The target is a DUF1330 domain-containing protein: MENQSPAKGYLIATFTIHDQATFQKYVEAGGHLAAKFNGKVILFDANPKIVEGKSEAIIALMEFATASDAERFYNSPEYTAARQFRISATTSTIILAEGLAQ

The starting nanobody, numbered sequentially along its chain: EVQLVESGGGVVQPGGSLRLSCVASRILSDRNTLAWYRQTPGNQRDWLATIIPGSLTLYADSVKGRFTVSRDNAKNTVYLQMNSLRPEDTALYYCRDNSYNYWGQGTLVTVSS

The predicted pose of the binder on its target:
Amino acid sequence: MENQSPAKGYLIATFTIHDQATFQKYVEAGGHLAAKFNGKVILFDANPKIVEGKSEAIIALMEFATASDAERFYNSPEYTAARQFRISATTSTIILAEGLAQ
Amino acid sequence: EVQLVESGGGVVQPGGSLRLSCVASRILSDRNTLAWYRQTPGNQRDWLATIIPGSLTLYADSVKGRFTVSRDNAKNTVYLQMNSLRPEDTALYYCRDNSYNYWGQGTLVTVSS
């Protein structure tokens, strides 16, 4: 093979919102940040069908050009400040993962 | 660039209804998060309602039960249905693309007794 594409980075989220006004502050502070790190939301389902096991009410998936981009996003000063609103407003699980080699 | 155009404002009596529209000229990859705000002279813009991908909606306490946000993705349009309007709802109403921090020009709603 001439080249392999770099493996993508992913942020996988499940969450339930308890405080809508505070969650809106998270949206305002952080809603534009993923694009700065070559990321985009590729799945957002506010009413997923849970077929086995437990999950929070909402599922979201962000895809980044690389796993390093996802880590830089999550650890950036801007997102670190913004995520305090999300942590306060939700019960959530956030996972960073690397995709398979392309 | 995304351009946002609000419309549907006007003069209405208390207890009345209006539906505002926010039309986007182009869609960028994560523009699906849109929000409605309003502003009176000398004050900050107040957040009212947000629609997020997957049709998740959020509302400020001041408008819950009276206002409904919705969208028609085929038309690149987000709506704000405003019911049971009160004189304090008089304001300039804006839509905003929170994903890229774009604002519309605003549409005026006047609720006069």
């Amino acid at each position: 093979m001439e080249n392999q594409s770099p493996a993508k980075g992913y942020l996988i989220a499940t969450f339930t919102i308890h405080d809508q006004a505070t969650f809106q502050k998270y949206v305002e502070a952080g809603g534009h940040l993923a694009a700065k790190f070559n990321g985009k939301v590729i799945l957002f389902d506010a009413n997923p069908k849970i077929v086995e096991g437990k999950s929070e009410a909402i599922i979201a998936l962000m895809e980044f050009a690389t796993a390093s981009d996802a880590e830089r996003f999550y650890n950036s000063p801007e997102y670190t400040a913004a995520r305090q609103f999300r942590i306060s407003a939700t019960t959530s699980t956030i996972i960073l993962a690397e995709g398979l080699a392309q | 660039e995304v351009q946002l155009v609000e419309s549907g404002g006007g003069v209405v009596q208390p207890g009345g209804s209006l539906r505002l529209s926010c039309v986007a000229s182009r869609i960028l990859s994560d523009r699906n998060t849109l929000a409605w705000y309003r502003q009176t002279p000398g004050n900050q813009r107040d957040w009212l309602a947000t629609i997020i991908p997957g049709s998740l909606t959020l509302y400020a306490d001041s408008v819950k039960g009276r206002f409904t946000v919705s969208r028609d993705n085929a038309k690149n349009t987000v709506y704000l249905q405003m019911n049971s309007l009160r004189p304090e709802d008089t304001a300039l109403y804006y839509c905003r693309d929170n994903s890229y921090n774009y604002w519309g020009q605003g549409t005026l709603v006047t609720v006069s007794s």

All structures here, and all verdicts on whether binding rises, falls or holds, are computed rather than measured.

The first mutant makes two changes to the binder, D30->L in CDR1 and N98->L in CDR3. D30 has no stable partner, while N98 rests against V27 on a target helix. Our calculations indicate that the pair favors complex formation, and this becomes the working design. L98 lies against both target V27 and E28, although binder P53 loosens from target F44. Leucine offers valine a nonpolar surface, and L30 makes no lasting contact, so position 98 is the likelier source of the gain.

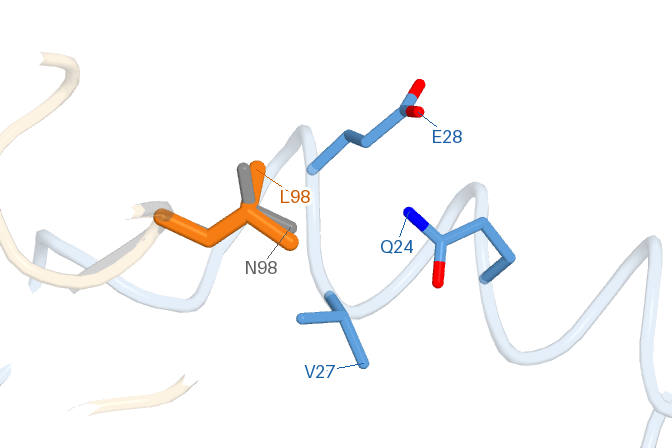
N98->L beside target Q24, V27 and E28, with the old side chain gray, the new one orange and target residues blue. Throughout, dashed lines are the polar contacts of just the one model drawn; some don't hold up in repeat predictions, and the text doesn't count them.

Next come L56->N, T57->A and L58->F, all in CDR2. L56 sits against target F44, A46 and I58, T57 grazes target Q20, and L58 covers target Q20, F23 and Q24. This sequence is predicted to bind far more loosely and is dropped. F58 keeps the same partners and binder T33 gains target V27, but A57 loses touch and N56 retains only A46. A polar amide may be a poor match for that hydrophobic patch.

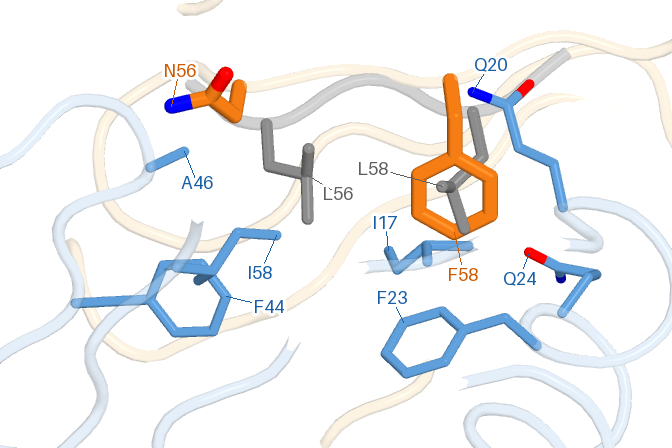
L58->F and L56->N near target Q20, F23, Q24, F44, A46 and I58.

Another mutant combines A35->V, L56->F and L98->R. Binder A35 just reaches target Q24, L56 occupies the patch around target F44, and L98 meets target V27 and E28. The model says these changes greatly weaken the interface, so none is kept. No reliable bound structure emerges, which leaves no new contacts to explain the loss.

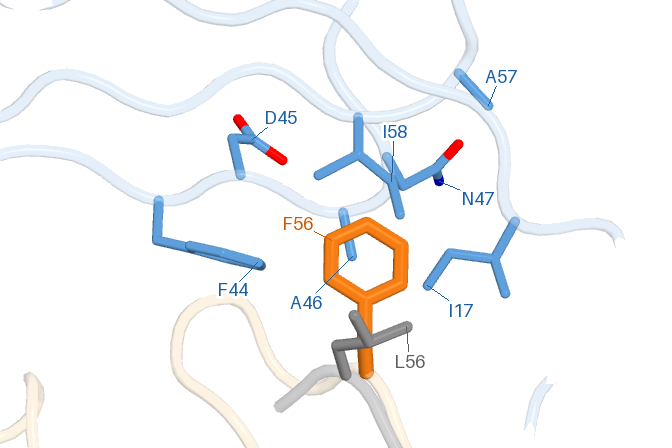
L56->F overlaid on the working design's pose, near target I17, F44, A46 and I58.

Now take A35->P, T50->I, L56->A and T57->I. T50 hydrogen-bonds to target Q24, L56 covers the hydrophobic patch, and A35 and T57 brush target Q24 and Q20, respectively. This variant should bind much less tightly than the working design, which stays. Its placement is uncertain, but isoleucine lacks threonine's hydrogen-bonding hydroxyl, and proline could disturb the nanobody's fold.

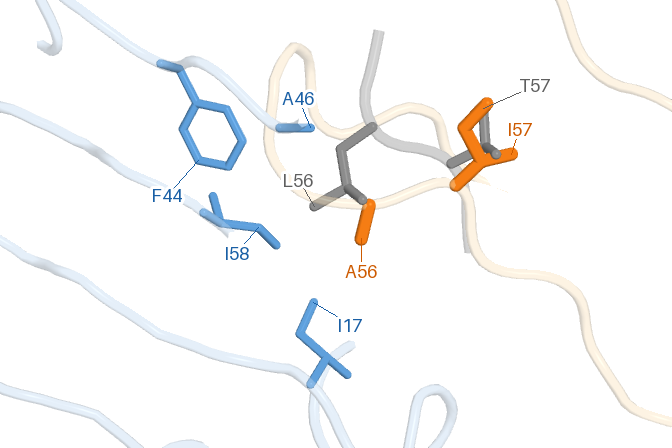
L56->A and T57->I overlaid on the working design's pose, with target I17, F44, A46 and I58.

The changes G54->N, L56->S and Y59->P all fall in CDR2. G54 skims target F44 and A46 next to L56, and the backbone of Y59 hydrogen-bonds to target Q20. On evaluation, this binder is expected to bind far more weakly and is set aside. The model cannot place it with confidence. Proline may distort the backbone at 59, and the other changes bring polar groups to a nonpolar surface.

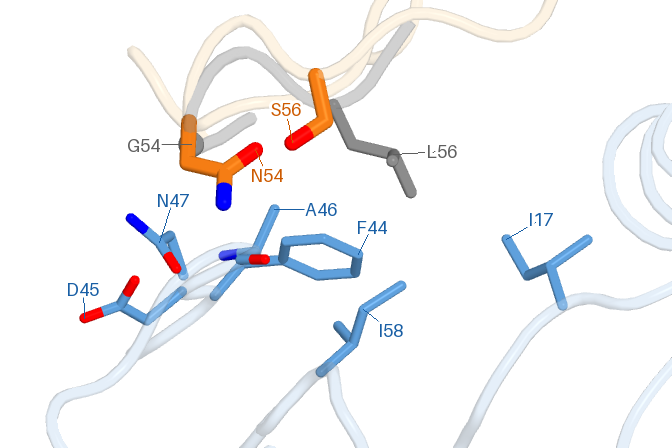
L56->S and G54->N superimposed on the working design's pose, near target F44, A46 and I58.

Consider T50->Q with I52->Y. T50 bonds to target Q24, and I52 leans on target F44. The calculations indicate that the pair strongly disfavors complex formation, so the working design stands. There is no dependable pose to inspect, but both replacements are larger, and crowding is a plausible cause.

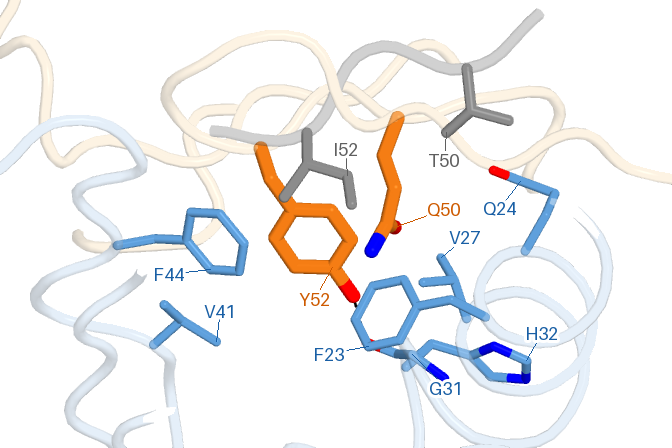
I52->Y and T50->Q among target F23, Q24, V27 and F44.

In CDR3, S99->D and Y100->L replace a serine that lightly touches target G31 and H32 and a tyrosine with no regular partner. The sequence is predicted to bind about as tightly as before and is not adopted. D99 and L100 stay just as peripheral, while binder L98 slips off target E28. These positions probably tolerate change because they contribute little to the interface.

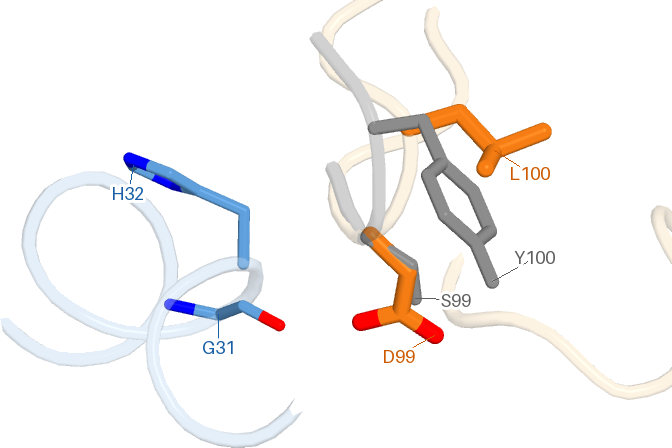
S99->D and Y100->L with target G31 and H32.

The next mutant carries L56->A, T57->N, L58->Q and N101->A. L56 covers the target's F44 patch and L58 its Q20, F23 and Q24, while T57 and N101 only graze target Q20 and H32, respectively. According to the model, the interface is much weaker, and the changes are discarded. No trustworthy pose results. Removing two leucines at once may strip too much nonpolar surface from CDR2.

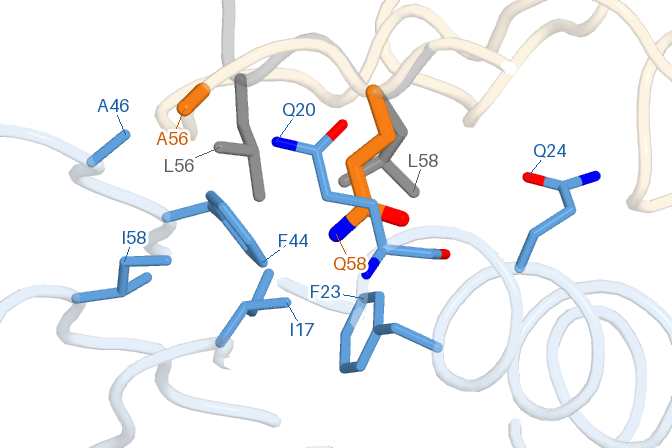
L58->Q and L56->A overlaid on the working design's pose, near target Q20, F23, Q24 and F44.

Then come I52->P, P53->T, R96->N and L98->M. I52 contacts target F44, as P53 faintly does; R96 just reaches target E28, and L98 lies on target V27 and E28. The variant should bind far less tightly, so it goes no further. Its bound structure is unresolved and the cause unclear, though shifting a proline could reshape CDR2.

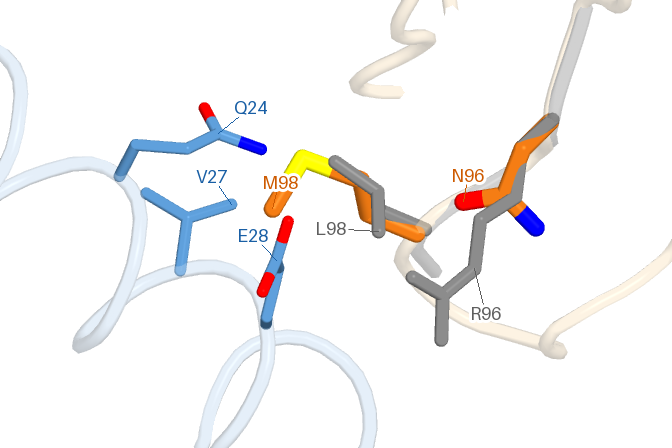
L98->M and R96->N superimposed on the working design's pose, beside target Q24, V27 and E28.

With T50->V, L56->V and L98->R, the residues replaced are partners of target Q24, F44 and V27, respectively. Evaluation predicts much weaker binding, and the working design remains. Again the pose is uncertain. Valine has threonine's shape without its hydroxyl, and arginine puts a charge beside target V27. Both mutants with R98 fare badly despite the nearby target E28, though neither isolates that change.

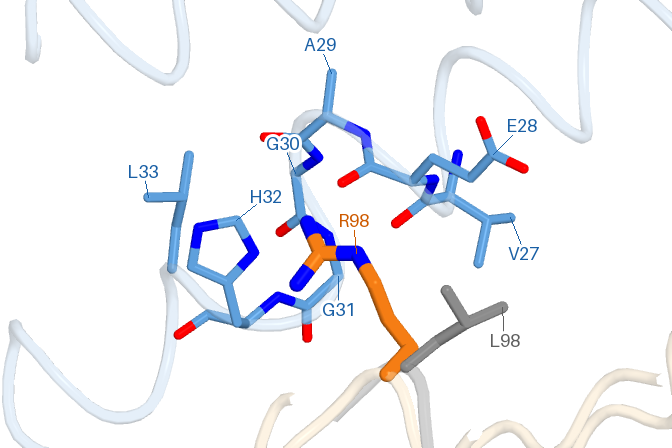
L98->R overlaid on the working design's pose, along target V27 through L33.

The following mutant joins P53->V, L56->V, S99->Q and N101->R. L56 spans target F44, A46 and I58, whereas P53 only brushes F44, and S99 and N101 skim target H32. Our calculations indicate that the set disfavors complex formation, and it is not kept. V53 now meets F44, R101 hydrogen-bonds to H32, and binder I52 gains target F23. However, V56 holds only F44, and binder L98 loses target E28. New contacts evidently need not add up to a better design.

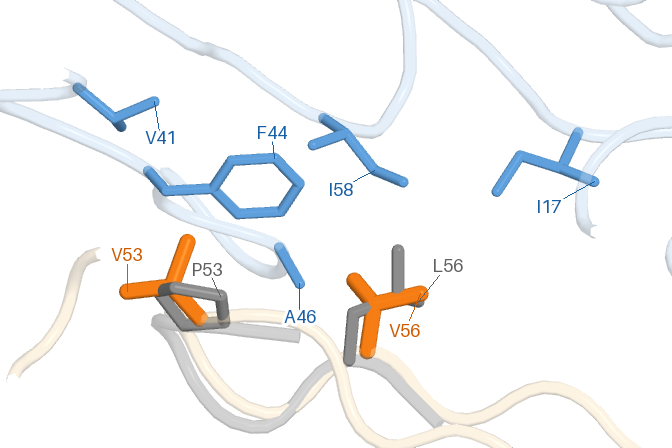
L56->V and P53->V near target V41, F44, A46 and I58.

Now consider L56->A with S99->N, changing the leucine on the hydrophobic patch and the serine beside target G31 and H32. In the model, this sequence binds with roughly unchanged tightness, so the working design is retained. A56 touches only target F44, and N99 stays marginal. Losing target A46 and I58 is therefore tolerable here, which warns against blaming the earlier losses on a smaller residue 56 alone.

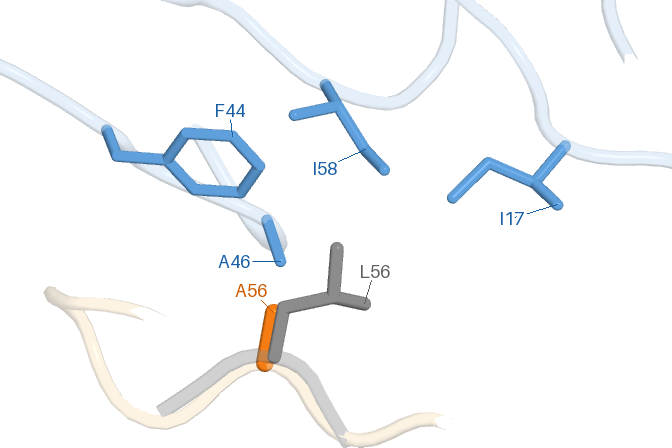
L56->A with target I17, F44, A46 and I58.

Another combination is I52->L, G54->A, L56->Y and S99->D. I52 and L56 both contact target F44, G54 skims it, and S99 lies at the edge of target G31 and H32. The model says this strengthens the interface, and all four changes enter the working design. L52, P53 and A54 now gather on F44, while Y56 reaches target I17, A46 and I58, and D99 remains peripheral. The added methyl group and aromatic ring plausibly cover the hydrophobic surface more fully, but no single change can take the credit.

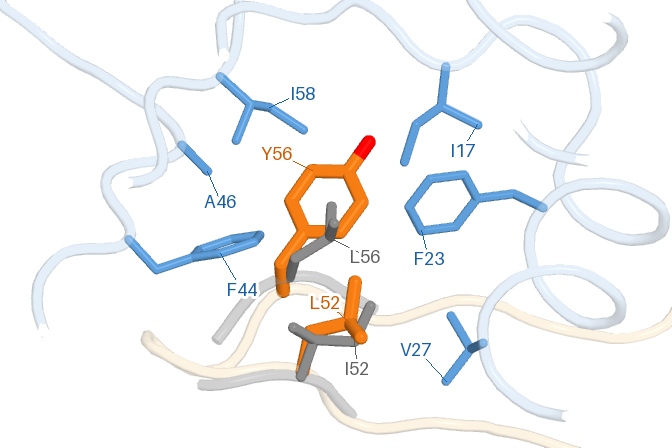
L56->Y and I52->L among target I17, F23, V27, F44, A46 and I58.

On this background come L52->I, L58->I, L98->T and Y100->R. L52 touches target F44, L58 meets target Q20 and F23, and Y100 grazes target H32 and A35. L98 lies on target V27 and E28 and shares a backbone hydrogen bond with H32. The variant should bind less tightly than the working design and is dropped. Binder I58 trades F23 for target Q24, and T98 loses the backbone bond and most of its contact, although binder R96 gains a salt bridge to E28. Side chains that branch close to the backbone may fit these leucine sites less well.

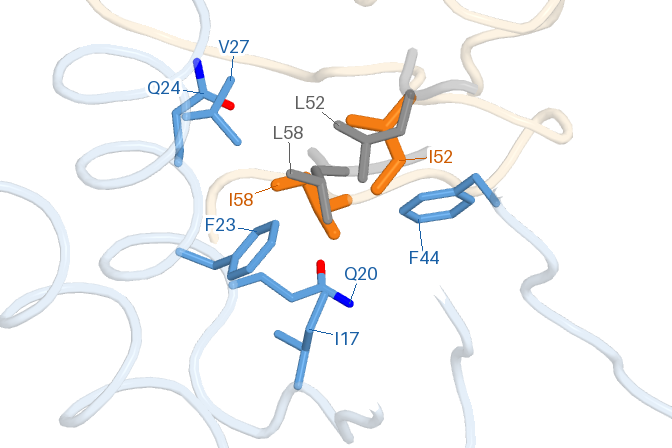
L58->I and L52->I near target Q20, F23, Q24 and F44.

Next are L30->D, R31->F, A54->G and D99->T. L30 has no fixed partner, R31 contacts target V41 and hydrogen-bonds to its backbone, A54 meets target F44, and D99 skims target G31 and H32. This binder is computed to bind about as strongly as the working design, which stays. F31 rests on target V41 and I42, G54 largely releases F44, and binder L52 gains target V27. New nonpolar contacts may offset the lost bond and methyl group.

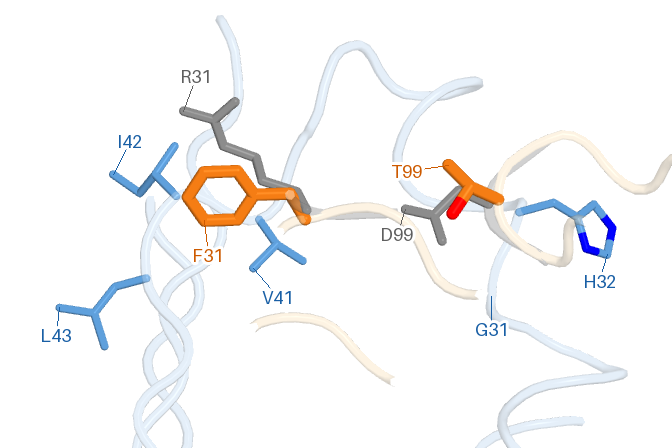
R31->F and D99->T with target G31, H32, V41 and I42.

Take R31->L, L98->N, D99->A and N101->Q. R31 engages target V41, L98 engages target V27, E28 and H32, and the other two lightly touch H32. The calculations indicate an approximately neutral effect on complex formation, and nothing is carried forward. L31 keeps V41, N98 keeps only V27, and Q101 settles against H32, while binder Y37 and W47 lose some contact with the helix. Leucine at 98 thus appears dispensable in this setting, perhaps because Q101 compensates.

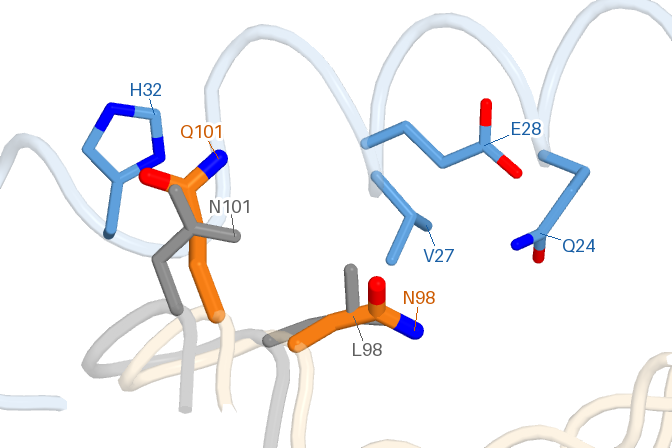
L98->N and N101->Q beside target Q24, V27, E28 and H32.

The pair L52->I and L98->I swaps two leucines for their isomer, one on target F44 and one on target V27 and E28. The sequence is predicted to bind more loosely, so both leucines stay. The isoleucines keep those partners, but the backbone bond from 98 to target H32 disappears, as do binder Y37's bond to target Q24 and binder P53's contact with F44. Since size and hydrophobicity hardly differ, shape at one or both sites is the likely cause.

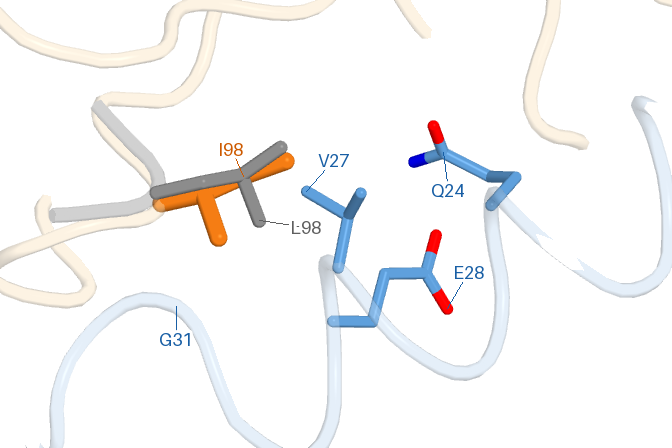
L98->I beside target Q24, V27, E28 and G31.

A further mutant has S29->T, R31->F, Y56->F and D99->T. S29 has no consistent partner, R31 holds target V41, Y56 covers target I17, A46 and I58, and D99 brushes target G31 and H32. The model says the interface stays about as strong, and the working design is unchanged. F31 keeps V41, and F56 keeps the tyrosine's partners and adds target F44, while binder Y37 loses its bond to target Q24 and binder W47 leaves target A21. The hydroxyl at 56 seems unnecessary.

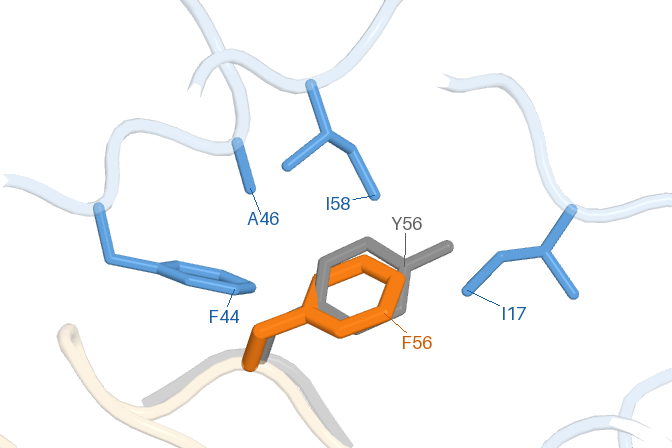
Y56->F among target I17, F44, A46 and I58.

Now combine L30->D, R31->A and Y100->L. L30 lacks a stable contact, R31 bonds to the backbone of target V41, and Y100 grazes target H32 and A35. This variant should bind more tightly, and it becomes the working design. D30 and L100 have no lasting partners and A31 scarcely reaches V41, yet binder L52 gains target V27 and binder Y56 gains target F44. The changed residues' own contacts do not explain the improvement; the binder may simply seat itself better.

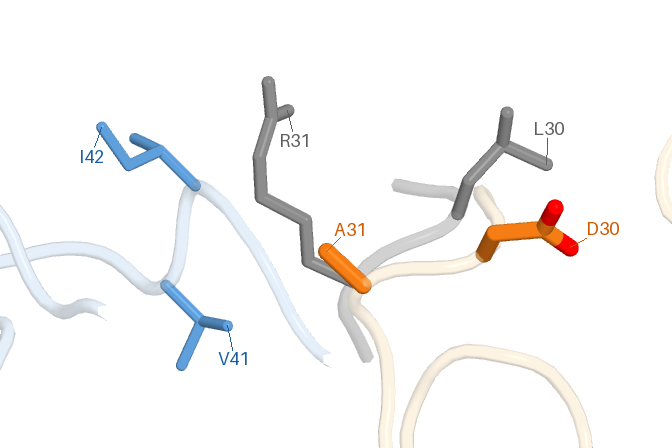
R31->A and L30->D with target V41 and I42.

That working design is the best overall and is predicted to bind far better than the start. It carries R31->A, I52->L, G54->A, L56->Y, N98->L, S99->D and Y100->L, with position 30 back at aspartate.

Its sequence is: EVQLVESGGGVVQPGGSLRLSCVASRILSDANTLAWYRQTPGNQRDWLATILPASYTLYADSVKGRFTVSRDNAKNTVYLQMNSLRPEDTALYYCRDLDLNYWGQGTLVTVSS

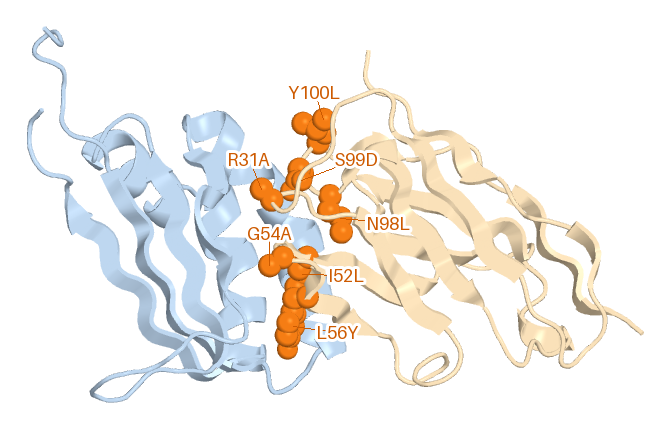
The whole final complex, with the target pale blue, the binder pale orange and side chains that differ from the start as orange spheres.

For this target, the predictions favor nonpolar coverage supported by hydrogen bonds to the helix. In the binder's CDR2, P53, a small A54 and an aromatic residue at 56 cover target F44, A46 and I58, while L58 covers target Q20 and F23. Leucines at 52 and 98 meet target V27, and the backbone of 98 bonds to target H32, which binder N101 also touches. The other polar anchors are binder Y37 to target Q24 and E28, binder T50 to Q24, and the backbone of binder Y59 to target Q20, with framework W47 resting on target A21 and Q24.

Binder positions 30, 31, 99 and 100 accept varied side chains. The predictions disfavor combinations that replace T50, put isoleucine at 52 alongside isoleucine or threonine at 98, introduce prolines in or near CDR2, place arginine at 98, or bring small or amide-bearing polar side chains to 56 or 58. Because every mutant carries several changes, these are tendencies of combinations rather than proven effects of single residues.